The starting design is a 71-residue helical minibinder that lays its second and third helices against a mostly helical patch on the target, an HTH merR-type domain-containing protein from Pseudomonadota.

Target: MSQAISMSEACRRTGISSYTLRYYESVGLMKRVGRSEAGRRIYREQDLQWLEMLKVLRGTGMSIRRIRQLAAMVEQGDASLEARIAFFGDWQAELTRQIEVRQQALATIGKKIVRHAAMLADFKDRKKRELPCITRP

Starting binder: SNINLQALSLEELEALVIALYQRAMEEGDAEAYEQAANATGEIFDRINDEGVDYEMSPELQEVIERIIEQS

Predicted starting complex, target first:
Amino acid sequence: MSQAISMSEACRRTGISSYTLRYYESVGLMKRVGRSEAGRRIYREQDLQWLEMLKVLRGTGMSIRRIRQLAAMVEQGDASLEARIAFFGDWQAELTRQIEVRQQALATIGKKIVRHAAMLADFKDRKKRELPCITRP
Amino acid sequence: SNINLQALSLEELEALVIALYQRAMEEGDAEAYEQAANATGEIFDRINDEGVDYEMSPELQEVIERIIEQS
Repeated sequence: MSQAISMSEACRRTGISSYTLRYYESVGLMKRVGRSEAGRRIYREQDLQWLEMLKVLRGTGMSIRRIRQLAAMVEQGDASLEARIAFFGDWQAELTRQIEVRQQALATIGKKIVRHAAMLADFKDRKKRELPCITRP
Repeated sequence: SNINLQALSLEELEALVIALYQRAMEEGDAEAYEQAANATGEIFDRINDEGVDYEMSPELQEVIERIIEQS
């Protein structure tokens, strides 16, 4: 049997708050979280591995409902491998779209920076012509 | 506040969370923010520990997601 991991240890190792761990459990993203005889949560190493995957999926904005679909597939073991490949393929395509959107936004902002720099240079040139060579302090 | 969270129904807890979070954001009230997070923790605990089948409103879910993002 793997080492029992406390909630505080799980938080420290994953960087996920106890608030978020309890939320994930309440919405069905953390299945089979054990309890000690005193009622404290017990995590396994595979739970922490799953939490690392949740951090990735949630960080890209994936819905809780969609992640629950993945969790159900994982519980089926090898029988779900083809379905999981398709799931990750769809996720990869979604990440590609997110990257493209952000790259386009970055390009737009870059053009704004170049345009504003040109406007500033013109402004400074006009200020120089409007302020004849007056003695500097 | 002095409110005993364990005495409130899930519906009352939800209403309290939404009200506390709104006050926290409108007034920059860090205590109200902490109280909102504590009240949502009570909701989680009832669902997780007691097996209560409770549908959180979209408003509550949005508050929770924002607390997660800010933590």

The binder's T40, F44, I64, I67 and I68 gather around the target's Y19, and several also reach target Y23. Around them, binder D45, D49 and E65 pair with target R22, R35 and R58, respectively. All the structures and binding changes here come from computational prediction, and none has been measured. Each round modifies the parent, meaning the best design so far.

Round 1 is F44Y/N48W, on helix 2. F44 sits among target Y19, R22, Y23 and S26, while N48 hydrogen bonds to the backbone of target R22 and S26. It would seem that the pair leaves predicted affinity far lower. No reliable binding mode emerges. Burying a hydroxyl could be costly, as could trading a compact amide for tryptophan.

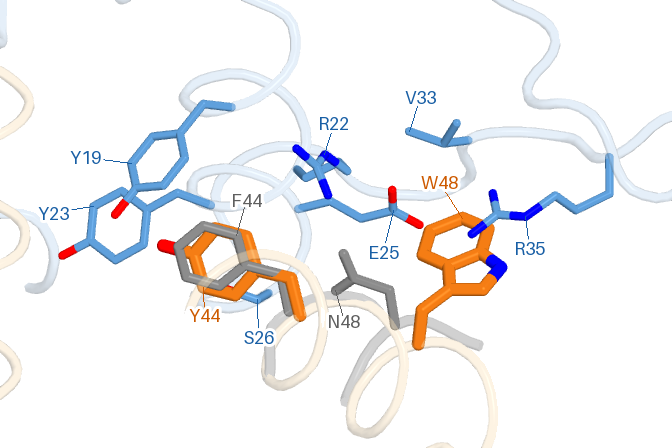
F44Y/N48W overlaid on the parent's pose near target Y19, R22, Y23 and S26, with old side chains gray, new ones orange and target residues blue. Each close-up shows one of several predicted models, with close polar atoms joined by dashes; the description keeps to bonds found in a majority of the models.

Round 2 moves to helix 3 with E65D/I67E/I68R. E65 pairs with target R58, both isoleucines touch target Y19, and I68 also meets Y23. The computed outcome is a large loss of binding. The binder can't be placed with confidence, plausibly because charged groups now replace the hydrocarbon that covered the tyrosine rings.

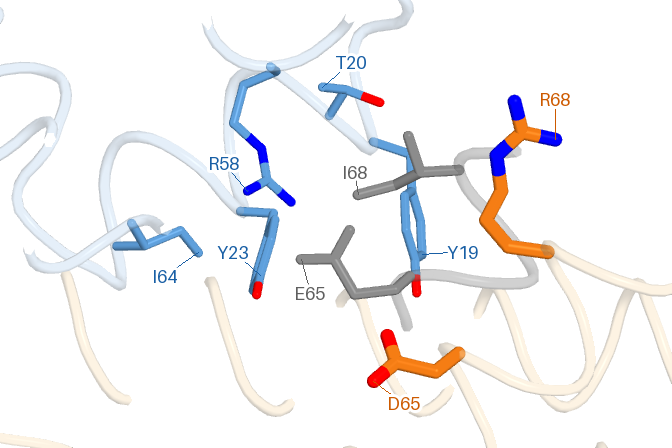
I68R and E65D overlaid on the parent's pose, with target Y19, Y23 and R58.

Round 3 tries T40I/I64L. T40 touches and hydrogen bonds to target Y19, and binder I64 lies against target Y19 and Y23. The predicted binding call is a large loss, with no dependable pose to inspect. Isoleucine lacks threonine's hydroxyl and leucine branches differently from isoleucine, so either substitution could spoil the fit.

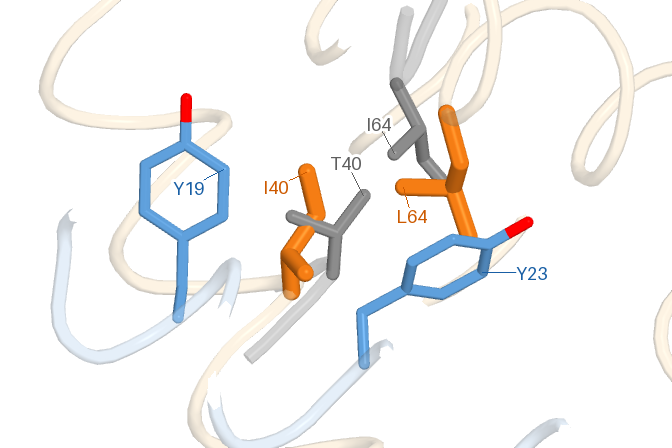
T40I/I64L beside target Y19 and Y23.

Round 4 is A37M/G41E, at two small helix 2 residues that only graze target Y19 and R22, respectively. Carrying these, the binder is improved in predicted binding, and it becomes the parent. Both new side chains rest on Y19, and E41 forms a salt bridge with R22, so they probably fill unused space while complementing the arginine's charge. The pose also shifts: binder N48 gains a hydrogen bond to target S26, binder E55 pairs with target R68, and binder E65 settles against target Y23.

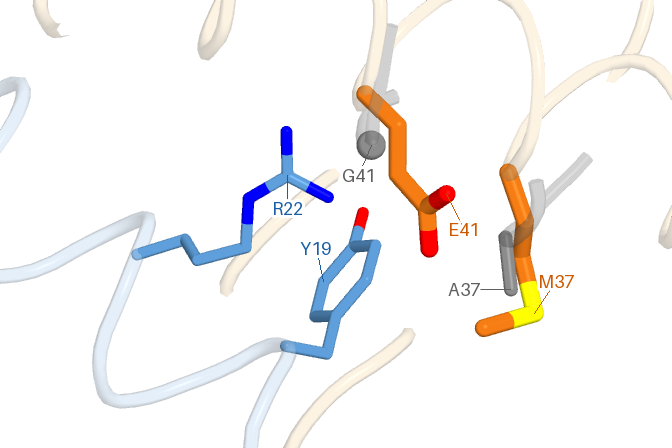
A37M/G41E beside target Y19 and R22.

Round 5 brings M37Y/E65L. M37 touches target Y19, while E65 lies against target Y23, hydrogen bonds to it and pairs with R58. Introduced into the parent, the substitutions produce a modelled gain in binding, and both carry forward. Y37 stays on Y19, and L65 stays on Y23 without the polar links. Binder T40 and Q61 pick up hydrogen bonds to Y19 and Y23, respectively, while N48 loses its recently gained one to S26. Aromatic and aliphatic cover may suit these rings, though neither substitution can be credited alone.

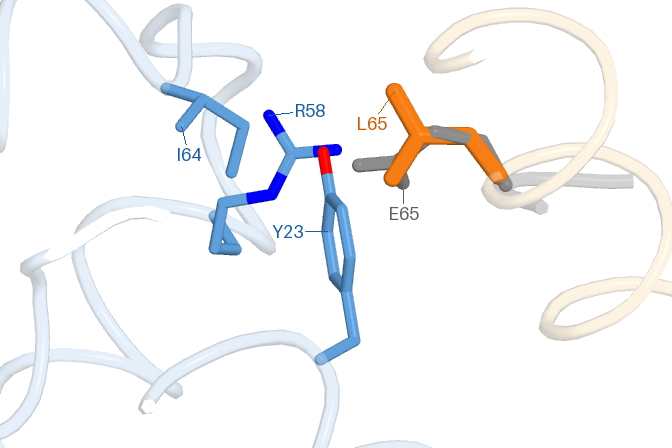
E65L with target Y23, R58 and I64.

Round 6 tests Y37D/I68M. Y37 leans on target Y19, and binder I68 spans target Y19, T20 and Y23. This appears to leave predicted affinity much lower, and the model finds no convincing complex. Aspartate would put a charge where a ring was, and flexible methionine may fill isoleucine's space less well.

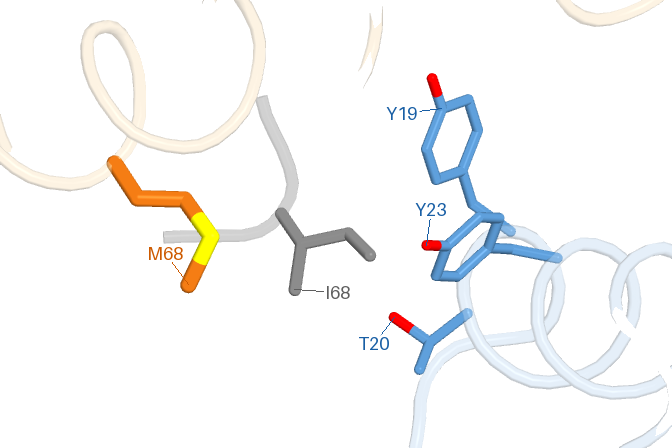
I68M superimposed on the parent's pose, with target Y19, T20 and Y23.

Round 7 is N48D/D49E/L65R. N48 holds the target backbone at R22 and S26, D49 pairs with target R35 and R41, and L65 touches target Y23. The result is a steep loss in computed binding, with the placement uncertain. Aspartate can't donate hydrogen bonds as an amide does, which may matter, and arginine adds positive charge near an already arginine-rich surface.

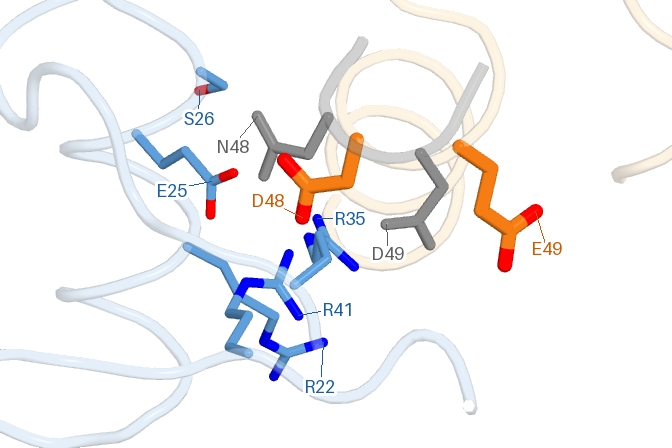
N48D and D49E overlaid on the parent's pose, with target R22, S26, R35 and R41.

Round 8 changes three successive turns of helix 2 with Y37I/E41V/F44Y. All three old residues touch target Y19, with E41 also pairing with R22 and F44 reaching R22 and Y23. The model's call on binding is a large loss, and no trustworthy pose comes out. Valine can't keep the salt bridge. F44Y has now figured in two losses, which makes it suspect, though neither isolates it.

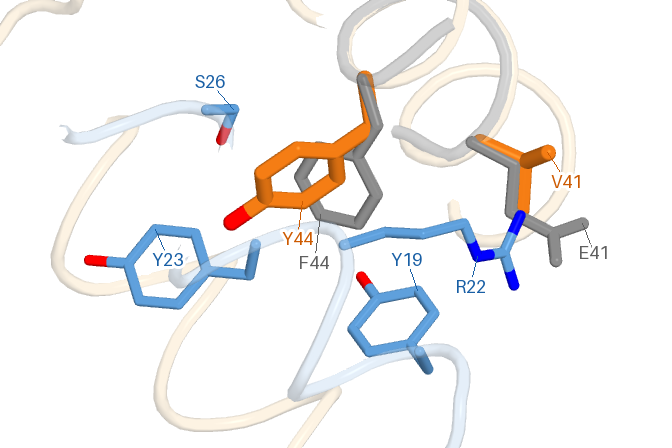
F44Y and E41V superimposed on the parent's pose, with target Y19, R22, Y23 and S26.

Round 9 combines F44L/Q61E. F44 lies among target Y19, R22 and Y23, and Q61 on helix 3 hydrogen bonds to Y23. With this pair, the binder is badly impaired in predicted binding relative to the parent. Its contacts can't be read reliably. Leucine may be too small to stand in for the central ring, although the added charge is a confounder here.

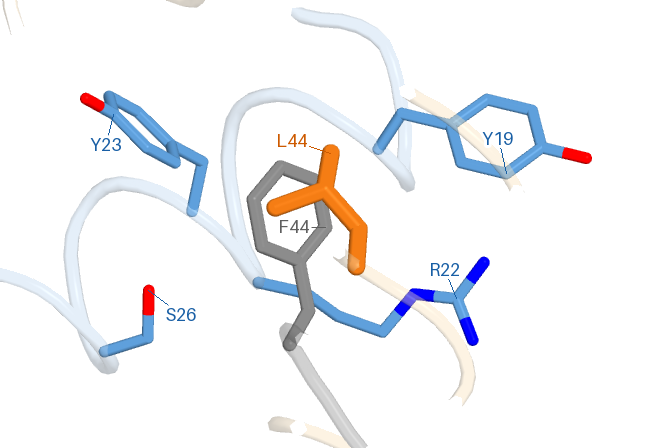
F44L among target Y19, R22, Y23 and S26.

Round 10 is I67D/I68F. Both isoleucines contact target Y19, and I68 extends to T20 and Y23. Placed in the parent, these produce a large loss in modelled binding, without a settled pose. As in round 2, an acid replaces a hydrophobic neighbor of Y19, and phenylalanine may also be too bulky at 68.

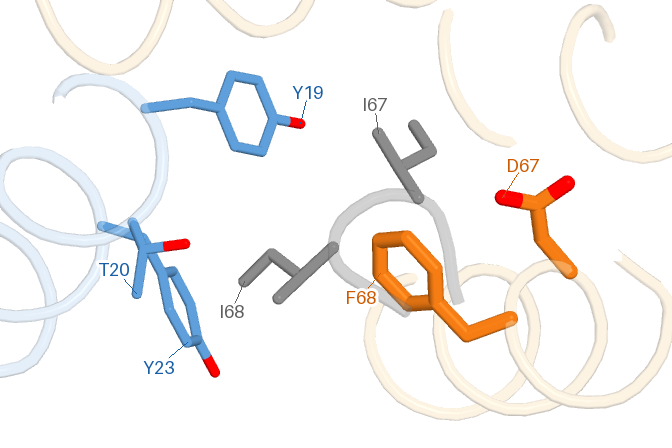
I67D/I68F overlaid on the parent's pose, with target Y19, T20 and Y23.

Round 11 tries D49H/I68L. D49 bridges target R35 and R41, while binder I68 covers target Y19, T20 and Y23. It would seem that expected affinity ends up far lower. The binder adopts a different pose, in which H49 only brushes target R58 and G59, and L68 rests on target I64 and R68, making a backbone hydrogen bond to the latter. Losing the acid, reshaping position 68, or both may undermine the original arrangement.

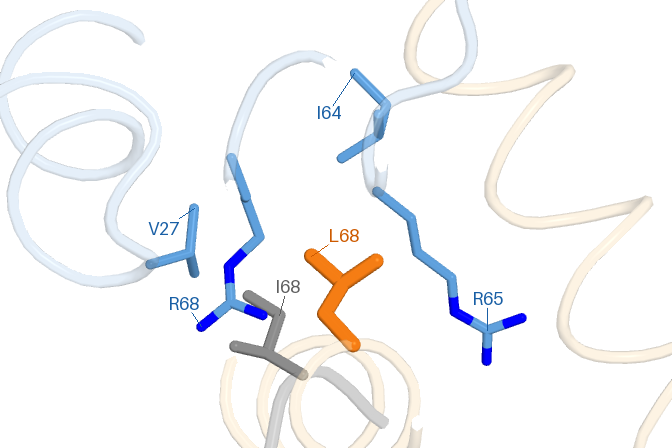
I68L with the parent laid onto the new pose, near target V27, I64, R65 and R68.

Round 12 is Y37W/Q61G. Y37 contacts target Y19, and Q61 hydrogen bonds to target Y23. The predicted outcome is a major loss of binding, with no clear docking geometry. Glycine removes the hydrogen-bonding side chain and tends to loosen helices, while tryptophan may not fit where tyrosine does.

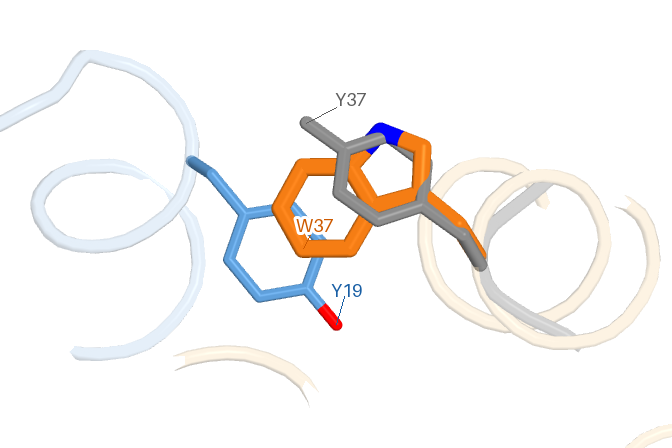
Y37W superimposed on the parent's pose beside target Y19.

Round 13 introduces N48Q/D49E/E55Q. N48 bonds to the target backbone, D49 pairs with target R35 and R41, and loop residue E55 pairs with target R68. The computed call is a large loss of binding, and the complex is too uncertain to interpret. An extra methylene at 48 or 49 could misalign a polar group, and E55Q removes a charge.

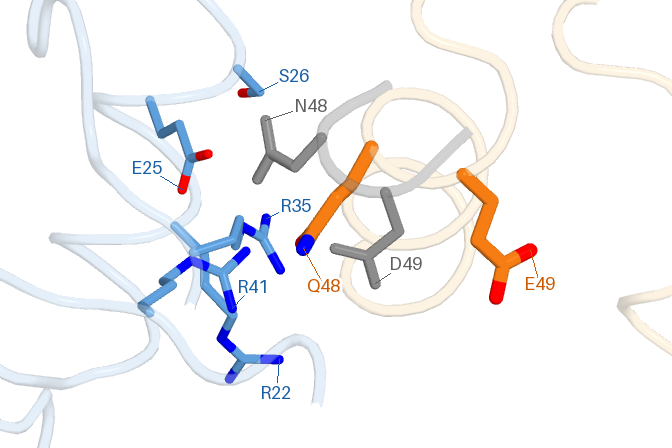
N48Q and D49E overlaid on the parent's pose, with target R22, S26, R35 and R41.

Round 14 tests F44L/D45T. F44 contacts target Y19, R22 and Y23, whereas D45 by now hardly reaches R22. Carrying both, the binder is predicted to bind far worse than the parent, and it has no credible pose. F44L is shared with round 9, which points toward the missing ring, though threonine is also a mediocre helix former.

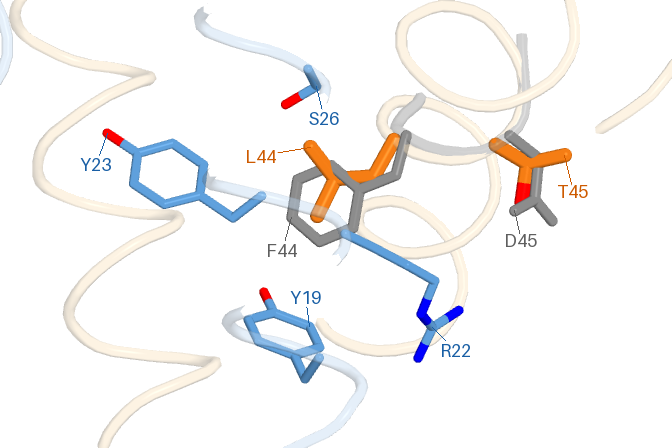
F44L/D45T superimposed on the parent's pose, with target Y19, R22, Y23 and S26.

Round 15 is T40S/Q61E/S71Q. T40 and Q61 hydrogen bond to target Y19 and Y23, respectively, and the terminal S71 has no consistent partner. Added to the parent, the three produce a predicted gain in binding and are kept. S40 and E61 preserve those hydrogen bonds, while Q71 bonds to target S17 and touches Y19. Binder F44 regains target S26, and the salt bridge from E55 to target R68 goes. Glutamine's longer reach is a plausible reason for the gain, though it isn't isolated. Since Q61E is tolerated here, F44L looks the likelier cause in round 9.

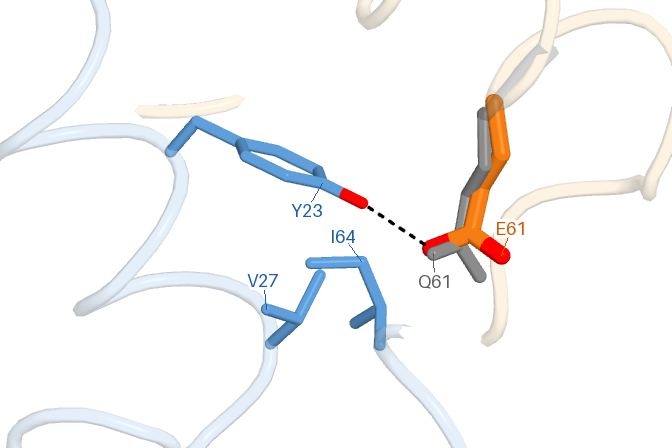
Q61E with target Y23, V27 and I64.

Round 16 tries S40I/L65F. S40 touches and hydrogen bonds to target Y19, and L65 sits against target Y23 and I64. The pair seems to leave modelled affinity much lower, with no well-defined complex. As in round 3, isoleucine removes the hydroxyl at 40, and phenylalanine may crowd the space leucine occupies.

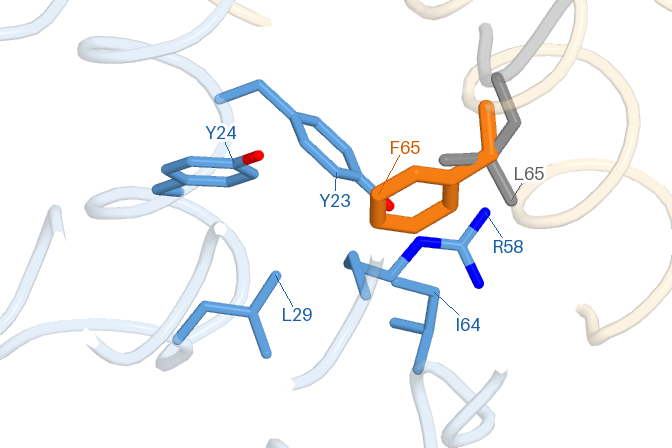
L65F among target Y23, Y24, L29, R58 and I64.

The best design overall is the one from round 15. It carries A37Y/T40S/G41E/Q61E/E65L/S71Q and is predicted to bind far better than the start.

Final binder: SNINLQALSLEELEALVIALYQRAMEEGDAEAYEQAYNASEEIFDRINDEGVDYEMSPELEEVILRIIEQQ

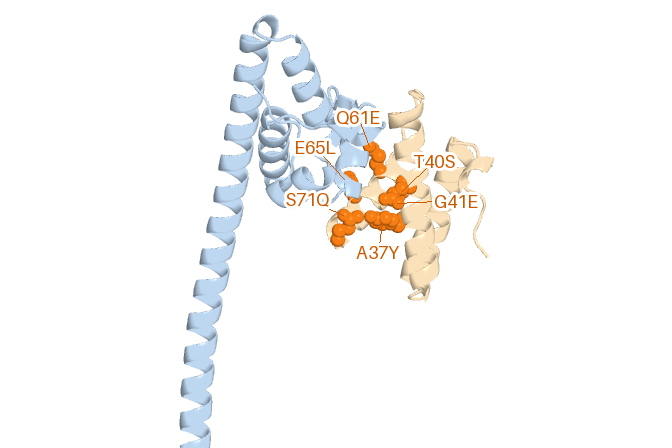
The final complex, with the target pale blue, the binder pale orange and side chains that differ from the start as orange spheres.

For this target, the predictions favor close cover of its Y19 and Y23. On the binder, that means phenylalanine at 44, isoleucines at 64, 67 and 68, leucine at 65 and tyrosine at 37. They also favor a hydrogen-bond partner for each target tyrosine: serine or threonine at 40, and glutamine or glutamate at 61. Around that center, the preferred design has acids at 41 and 49 for target R22 and R35, asparagine at 48 for the target backbone, and glutamine at 71 for target S17.

The predictions argue against charges at 37, 67 or 68, replacing F44, losing the hydroxyl at 40, and lengthening the side chains at 48 and 49. Even conservative swaps at established contacts appear in large losses, although every round combines substitutions, so the blame on any one is an inference. Predicted gains tend to come when the central residues stay in place and those around them add contact with the two tyrosines.